# Shaping a minibinder against an ArsR-type helix-turn-helix protein

The target was a bacterial protein containing an ArsR-type helix-turn-helix domain, a fold common among DNA-binding regulators. The binding site was mostly helical, combining a nonpolar patch formed by both ends of the chain with a polar stretch rich in lysine and arginine.

The target sequence: MKKVRELEKIVKGFANHRRIQILELLSNKPELSIFEISDILKVNFKTISQHVSRLANSGLILKRNDGSAVRHKLSSLGKSILMFLRTIE

The starting design, an 87-residue helical minibinder: SKEEKEKMEVEKEMESVPPSDPKKLKKLAKRLKKADKKIDKKYDKAEKKADDKNPEFYLKLANKPGMSPNFRIYYLSMYELLKRAKQ

The predicted pose of the binder on its target:
């Protein structure tokens, strides 16, 4: 059985305090660029970029290029994970 | 564990570097990527032991003294998700 493997991929994507902060931020303010996320959270651009890449690769956020910037929002899975996290708090 | 502490230290150091120092940020980003790979291997080992028949293994890890908050979130999440999947 490899259900644990599927869950591990998702949990690796969100199990970090900064990545959870990013998910919460995007739940309230979708369509942010890396720069905007960096500015709001007061965390350097490179760190945010790496966290966003990890979230996107795990399927938790979606990217959209609006011509001037790449914007980020929660995927359906990302919304479900935030609901889950609130149930274990 | 040693790998968990190393990642936590790199993350702290990286978040304290000002945006104006791109060379230092690049070096720390490489270290973070390496640390993440080591931690992912540790999670893979735990996954092989824990499979969906024994989610309590993850709870035991989450409750070990000195477990970092980020790793605690990982292990608790694995425990809860596996437990809910068995129901």
């Amino acid at each position: 059985m490899k259900k644990v493997r599927e869950l591990e991929k998702i949990v690796k994507g969100f199990a970090n305090h900064r990545r959870i902060q990013i998910l919460e931020l995007l739940s309230n303010k979708p369509e942010l660029s890396i720069f905007e996320i960096s500015d709001i959270l007061k965390v350097n651009f490179k760190t945010i970029s790496q966290h966003v890449s990890r979230l996107a690769n795990s399927g938790l956020i979606l990217k959209r290029n609006d011509g001037s910037a790449v914007r980020h929002k929660l995927s359906s899975l990302g919304k479900s994970i935030l609901m889950f996290l609130r149930t274990i708090e | 564990s040693k790998e968990e502490k190393e990642k936590m230290e790199v993350e702290k150091e990286m978040e304290s570097v000002p945006p104006s120092d791109p060379k230092k940020l690049k070096k720390l980003a490489k270290r973070l990527k390496k640390a993440d790979k080591k931690i992912d291997k540790k999670y893979d080992k735990a996954e092989k032991k824990a499979d969906d028949k024994n989610p309590e293994f993850y709870l035991k890890l989450a409750n070990k003294p000195g477990m970092s908050p980020n790793f605690r979130i990982y292990y608790l999440s694995m425990y809860e998700l596996l437990k809910r999947a068995k129901q």

All structures and outcomes here were computed rather than measured, so every effect on binding is a prediction. At each step, a script made one or two changes to the current lead, meaning the best design up to that point.

## Contacts across helices 1, 2 and 4

The first step paired M14N in the binder's helix 1 with Y43N in helix 2. M14 had rested against the target's K46 and T47 and made a backbone hydrogen bond to its N44, while Y43 had leaned on the target's K12. Predicted binding was about the same, and the starting design remained the current lead. The backbone bond survived, but most of the packing at both positions disappeared, suggesting that it contributed little in this setting.

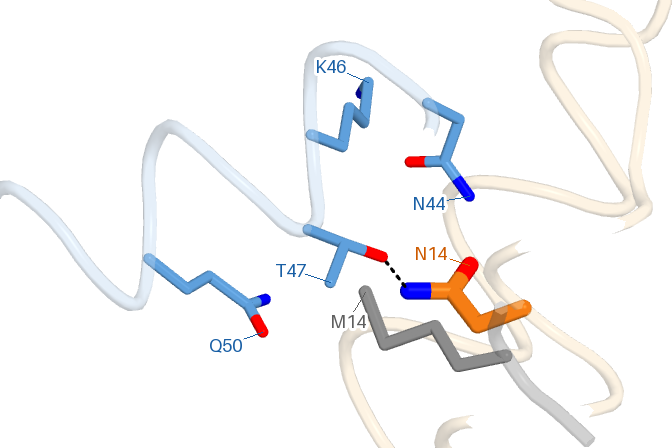
M14N beside the target's N44, K46, T47 and Q50, with the old side chain in gray, the new one in orange and target residues in blue. Only one of the repeated predictions is pictured each time, with dashes for its possible hydrogen bonds; the text counts only contacts that most of the models share.

Next came E15K in helix 1 with R84A in helix 4. E15 had formed a salt bridge with the target's R18, and R84 had lain against the target's F84 while hydrogen bonding to its T87. The pair was predicted to bind worse, and the binder could not be placed reliably. Charge repulsion at position 15 or lost contacts at 84 could each have been responsible.

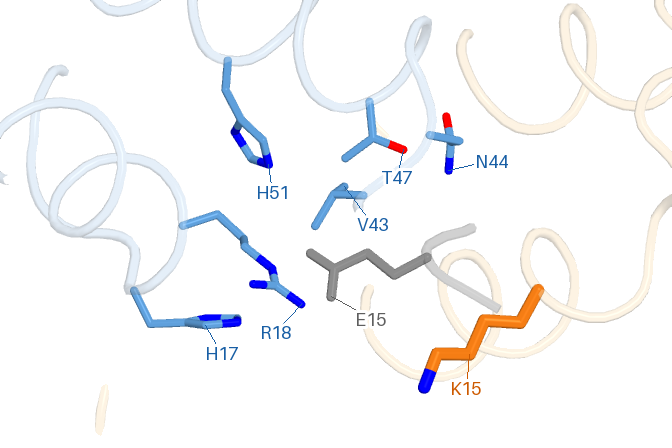
E15K, overlaid on the earlier design's pose, near the target's R18, V43 and N44.

## Helix 4 and the nonpolar patch

Y74F removed the hydroxyl from a binder tyrosine that had hydrogen bonded to the target's E8 and covered its V11, K12 and A15. The change was expected to hurt. No dependable binding geometry emerged, but since the ring was retained, the hydroxyl seemed to matter.

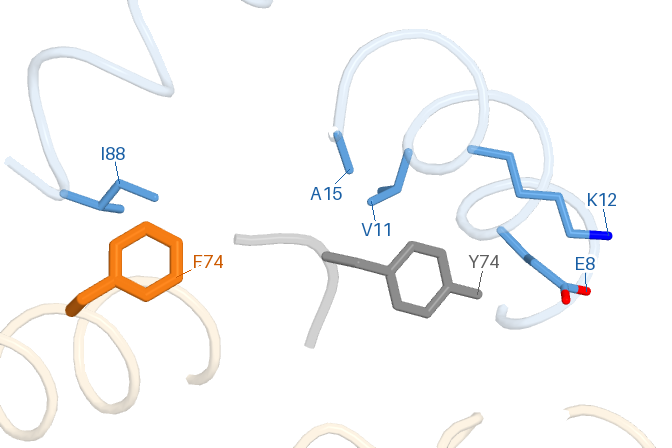
Y74F, superimposed on the earlier pose, with the target's E8, V11, K12 and A15.

Further along the helix, E80N replaced a glutamate lying against the target's F84 and I88. The modelled interface deteriorated, leaving the binder's position uncertain. Glutamate can pack through the carbons beneath its charge, and the shorter asparagine may have lacked that reach.

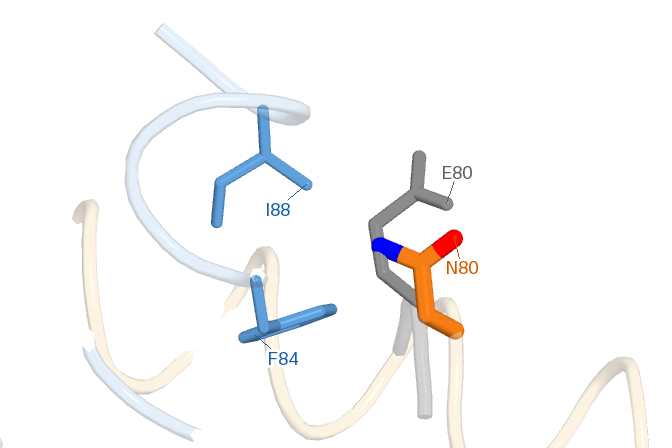
E80N next to the target's F84 and I88.

The following step combined V17F, at a loop position with no consistent target contact, and S77M. S77 had nestled among the target's V11, F14 and F84. This variant was predicted to bind worse and had no clear docking arrangement. Methionine may have overfilled a tight space, though the loop change could also have contributed.

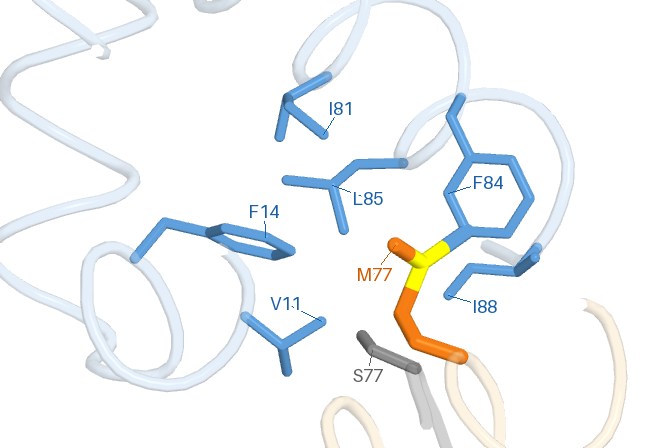
S77M among the target's V11, F14, F84 and neighboring residues.

N70Y put an aromatic ring where the binder's asparagine had touched the target's N16 and hydrogen bonded to the backbone of its H17. Predicted binding weakened, with no trustworthy view of the new contacts. Tyrosine probably could not reproduce the close approach of a small amide to the backbone. None of these helix 4 variants was kept.

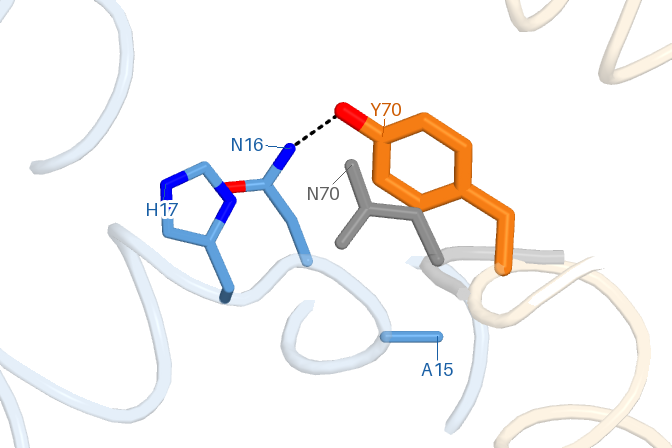
N70Y alongside the target's A15, N16 and H17.

## The polar flank and its nonpolar neighbors

In helix 2, D40E lengthened an acidic side chain that had touched the target's K12 and formed a salt bridge with its R54. Predicted binding was essentially unchanged, and the change was set aside. The glutamate bridged to the target's K12 instead and came near its negatively charged E8, apparently an even trade overall.

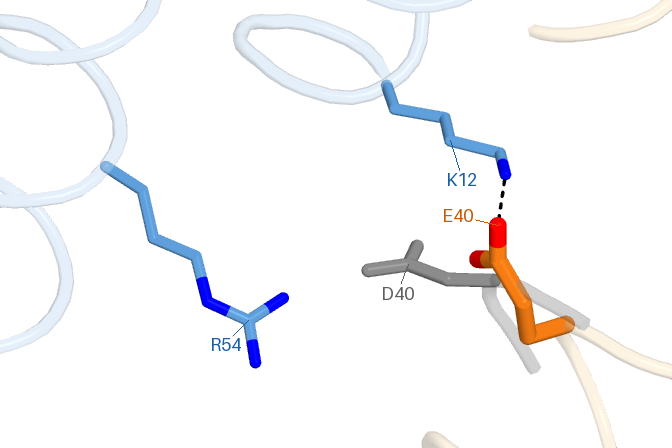
D40E with the target's K12 and R54.

E11S and I73V were tried together. The binder's E11 had only grazed the target's N16, whereas I73 had sat against the target's A15 and I20. The combination was expected to hurt, and it gave no settled complex. Valine is a carbon smaller than isoleucine and may have left a gap, but its effect could not be separated from that of E11S.

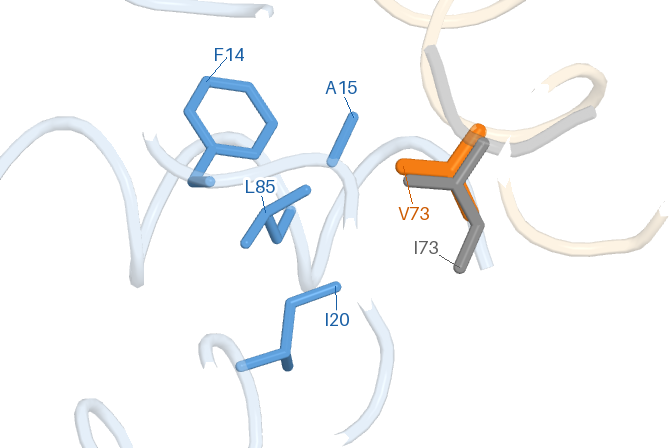
I73V near the target's F14, A15 and I20.

S77V then changed only the serine tucked against the target's V11, F14 and F84. The design was predicted to bind worse, and its placement was unresolved. A nonpolar neighborhood might seem to invite valine, but valine branches close to the backbone and may have been too wide here.

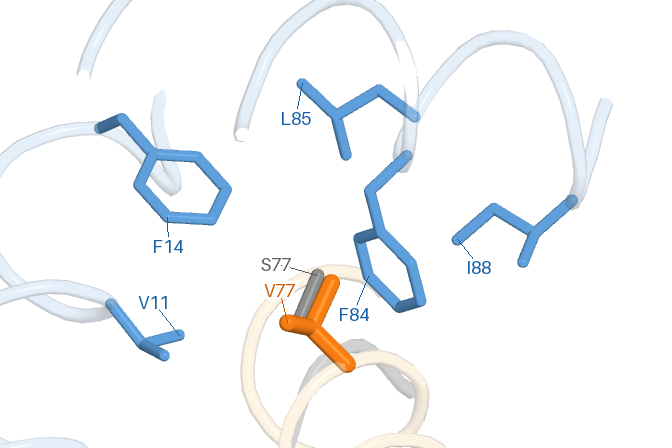
S77V facing the target's V11, F14 and F84.

Another step joined E15D with N70K, altering the binder's salt bridge to the target's R18 and its hydrogen bond to the backbone of the target's H17. The modelled interface deteriorated, and no reliable contacts could be read. Lysine, like tyrosine, may have been a poor substitute for the compact N70, although shortening E15 was an equally possible cause.

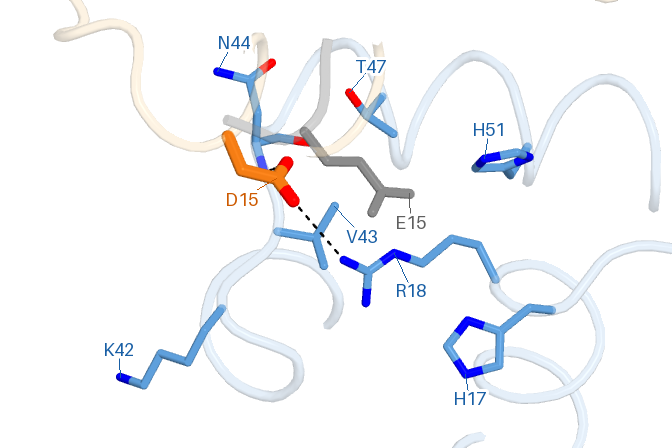
E15D near the target's R18, K42, V43 and N44.

## Helices 1 and 2 opposite the target's arginines

With the starting design still the current lead, K7L replaced a helix 1 lysine that had sat close to the target's R19. The variant was predicted to bind far better and became the current lead.

The new leucine merely brushed the target's N16, so the gain probably came from removing a positive charge beside an arginine more than from new packing. Nearby contacts also shifted. The binder's E11 settled against the target's T47, and its E15 gave up the target's R18 for a hydrogen bond to the backbone of the target's N44, a residue to which the binder's M14 lost its own bond.

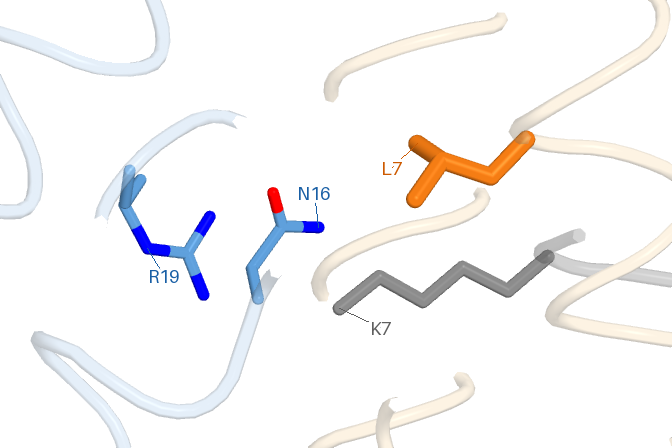
K7L beside the target's N16 and R19.

On that background came E15N and D36E. E15 had been lying against the target's V43 and N44, bonded to the latter's backbone. D36 had formed salt bridges with the target's R19 and R54 and a hydrogen bond with its Q50. The modelled interface improved, and both changes were carried forward.

N15 hydrogen bonded to the backbone of the target's loop at K42 and N44. E36 kept the salt bridges and added packing against the target's R54, though the bond to Q50 was gone. An amide can both donate and accept hydrogen bonds, which suits exposed backbone, and a longer acid can lie alongside an arginine. Either change, or both, may have produced the gain.

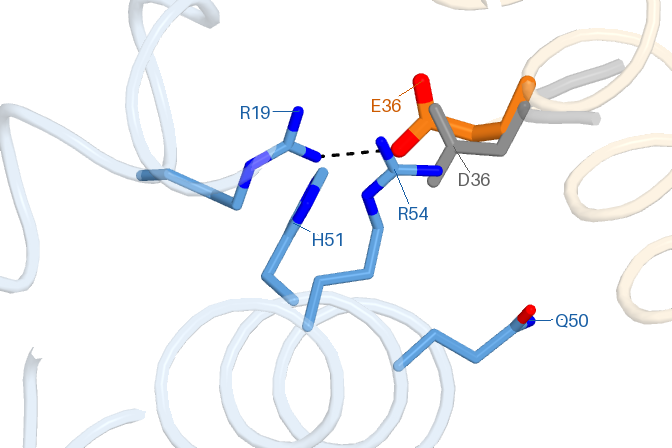
D36E with the target's R19, Q50, H51 and R54.

## Around the target's first helix

D52I was paired with Y74V. The binder's loop residue D52 had touched the target's M1 and V4, while Y74 had spanned the target's V11, K12 and A15. The pair was predicted to bind far worse, with no convincing bound arrangement. Losing the broad ring was a plausible cause, but the loop change may have shared the blame.

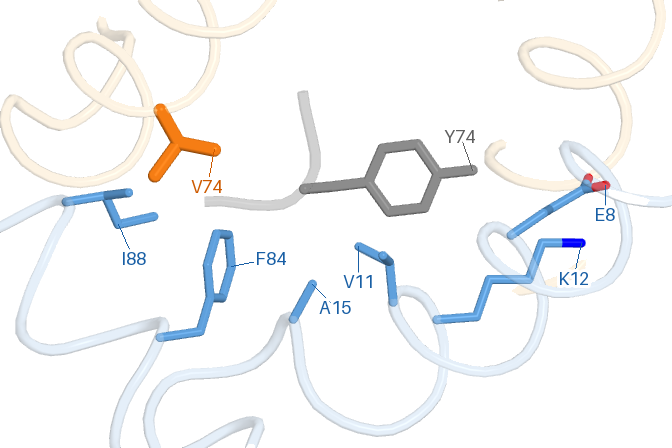
Y74V, laid onto the earlier design's pose, near the target's E8, V11, K12 and A15.

I73G removed the side chain that had pressed against the target's A15 and I20. This was expected to hurt badly, and the binder no longer had a well-defined position. Glycine offers almost nothing to pack against and tends to destabilize helices, so it may have weakened both the contact and the helix presenting it.

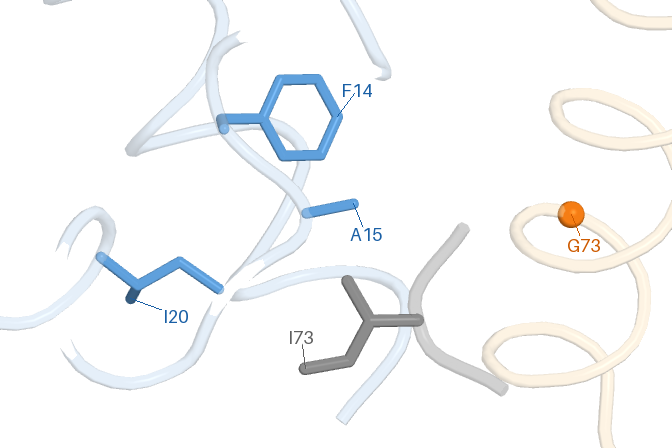
I73G, overlaid on the earlier pose, with the target's F14, A15 and I20.

In helix 2, E47S replaced a glutamate that had lain against the target's E8. The design was predicted to bind better and took over as the current lead. The serine hydrogen bonded to that same E8. The likely benefit was the exchange of repulsion between acids for a compatible polar contact.

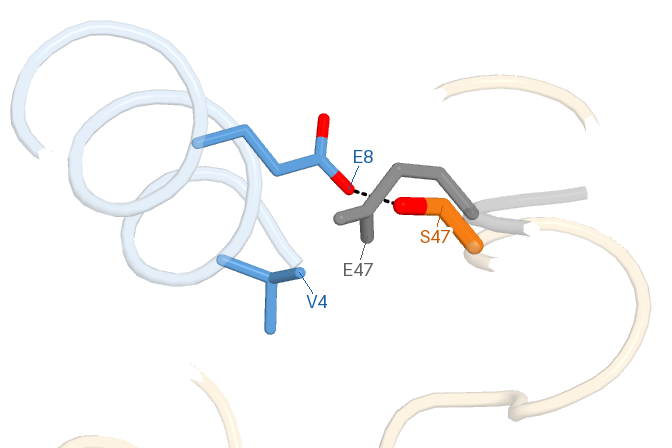
E47S next to the target's V4 and E8.

S47K and Y74L followed, replacing the serine bonded to the target's E8 and the tyrosine covering its V11, K12 and A15. The modelled interface deteriorated sharply, so neither was retained. K47 made a salt bridge with the target's E8, but L74 reached only its V11 and A15, and the binder's D40 also stopped packing against the target's K12. The loss of the tyrosine may have outweighed the new salt bridge, though S47K was never tested alone.

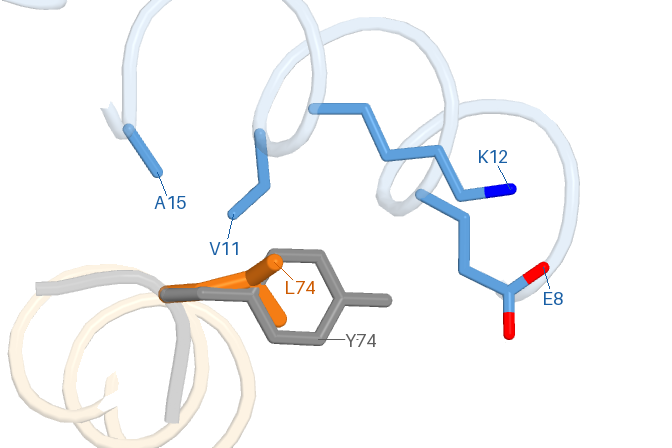
Y74L facing the target's E8, V11, K12 and A15.

## Packing positions on helices 2 and 4

L25F enlarged a helix 2 leucine that had rested on the target's K46. The change was expected to hurt. Phenylalanine still touched that lysine, but the binder's M14 no longer did, and its L32 lost contact with the target's T47. The rigid ring may have displaced its neighbors without adding anything useful.

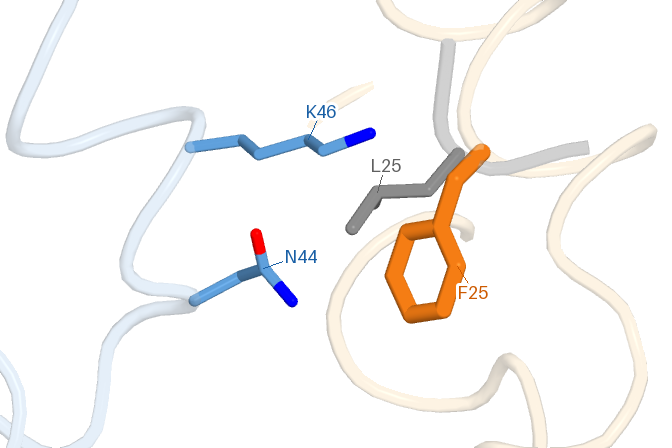
L25F beside the target's N44 and K46.

S77V was tried again, now in the current lead, where the serine still met the target's V11, F14 and F84. It was predicted to bind far worse. Valine touched the same residues, but the binder's I73 lost its packing against the target's F14, as did E36 against the target's R54 and D52 against its V4. Extra bulk may have propped helix 4 away from the surface, a reading consistent with the earlier valine and methionine variants.

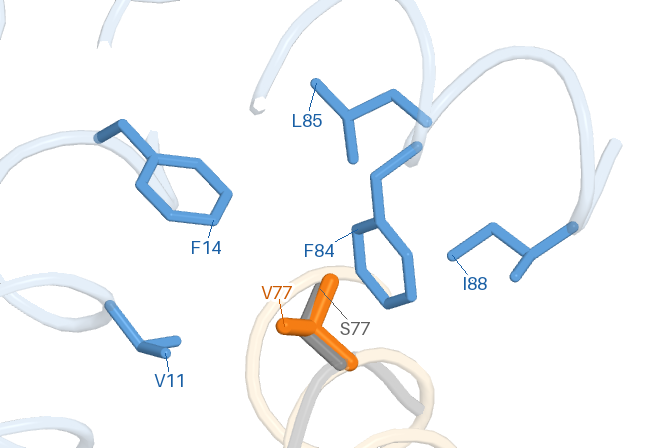
S77V among the target's V11, F14, F84, L85 and I88.

Y74F was also revisited. In the current lead, the tyrosine lay across the target's V11, K12 and A15 without its original hydrogen bond to E8. The modelled interface again deteriorated. Phenylalanine touched the target's E8, V11 and A15 but missed its K12, and the binder's D40 lost packing there too. The original hydrogen bond therefore could not fully explain the preference for tyrosine. The hydroxyl may have helped hold the ring near the target's K12, a contact that leucine had also missed.

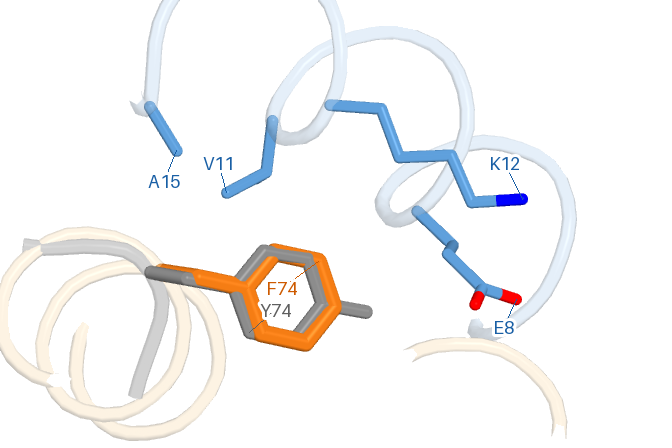
Y74F with the target's E8, V11, K12 and A15.

## The whole interface

The best design carried K7L, E15N, D36E and E47S. It was predicted to bind far better than the starting design, and its interface was modelled with confidence.

Its sequence: SKEEKELMEVEKEMNSVPPSDPKKLKKLAKRLKKAEKKIDKKYDKASKKADDKNPEFYLKLANKPGMSPNFRIYYLSMYELLKRAKQ

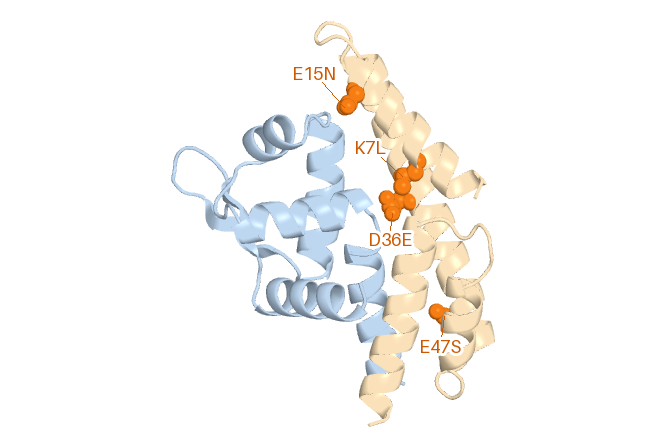
The final complex, with the target in pale blue, the binder in pale orange and the side chains that differ from the start as orange spheres.

## What this target wants from a binder

The predictions favored keeping helix 4 closely fitted to the nonpolar patch. That meant isoleucine at binder position 73 against the target's F14, A15 and I20, tyrosine at 74 across its V11, K12 and A15, and a small serine at 77. On either side, they favored asparagine at 70 for the backbone of the target's H17 and glutamate at 80 for its F84 and I88. The binder's L76, M78, L81, L82 and R84 completed this face, though none was tested alone.

Around that patch, the predictions favored matching the target's charges and hydrogen-bonding groups: an uncharged leucine at binder position 7, and a small hydrogen-bond donor at 47 facing the target's E8. They also favored, as a pair, asparagine at 15 for the target's loop backbone and glutamate at 36 for its R19 and R54.

The things to avoid, according to these models, were like charges opposite the target's R19 and E8, added bulk at binder positions 25 and 77, a stripped-down side chain at 73, and substitutes for the tyrosine at 74, even one as close as phenylalanine.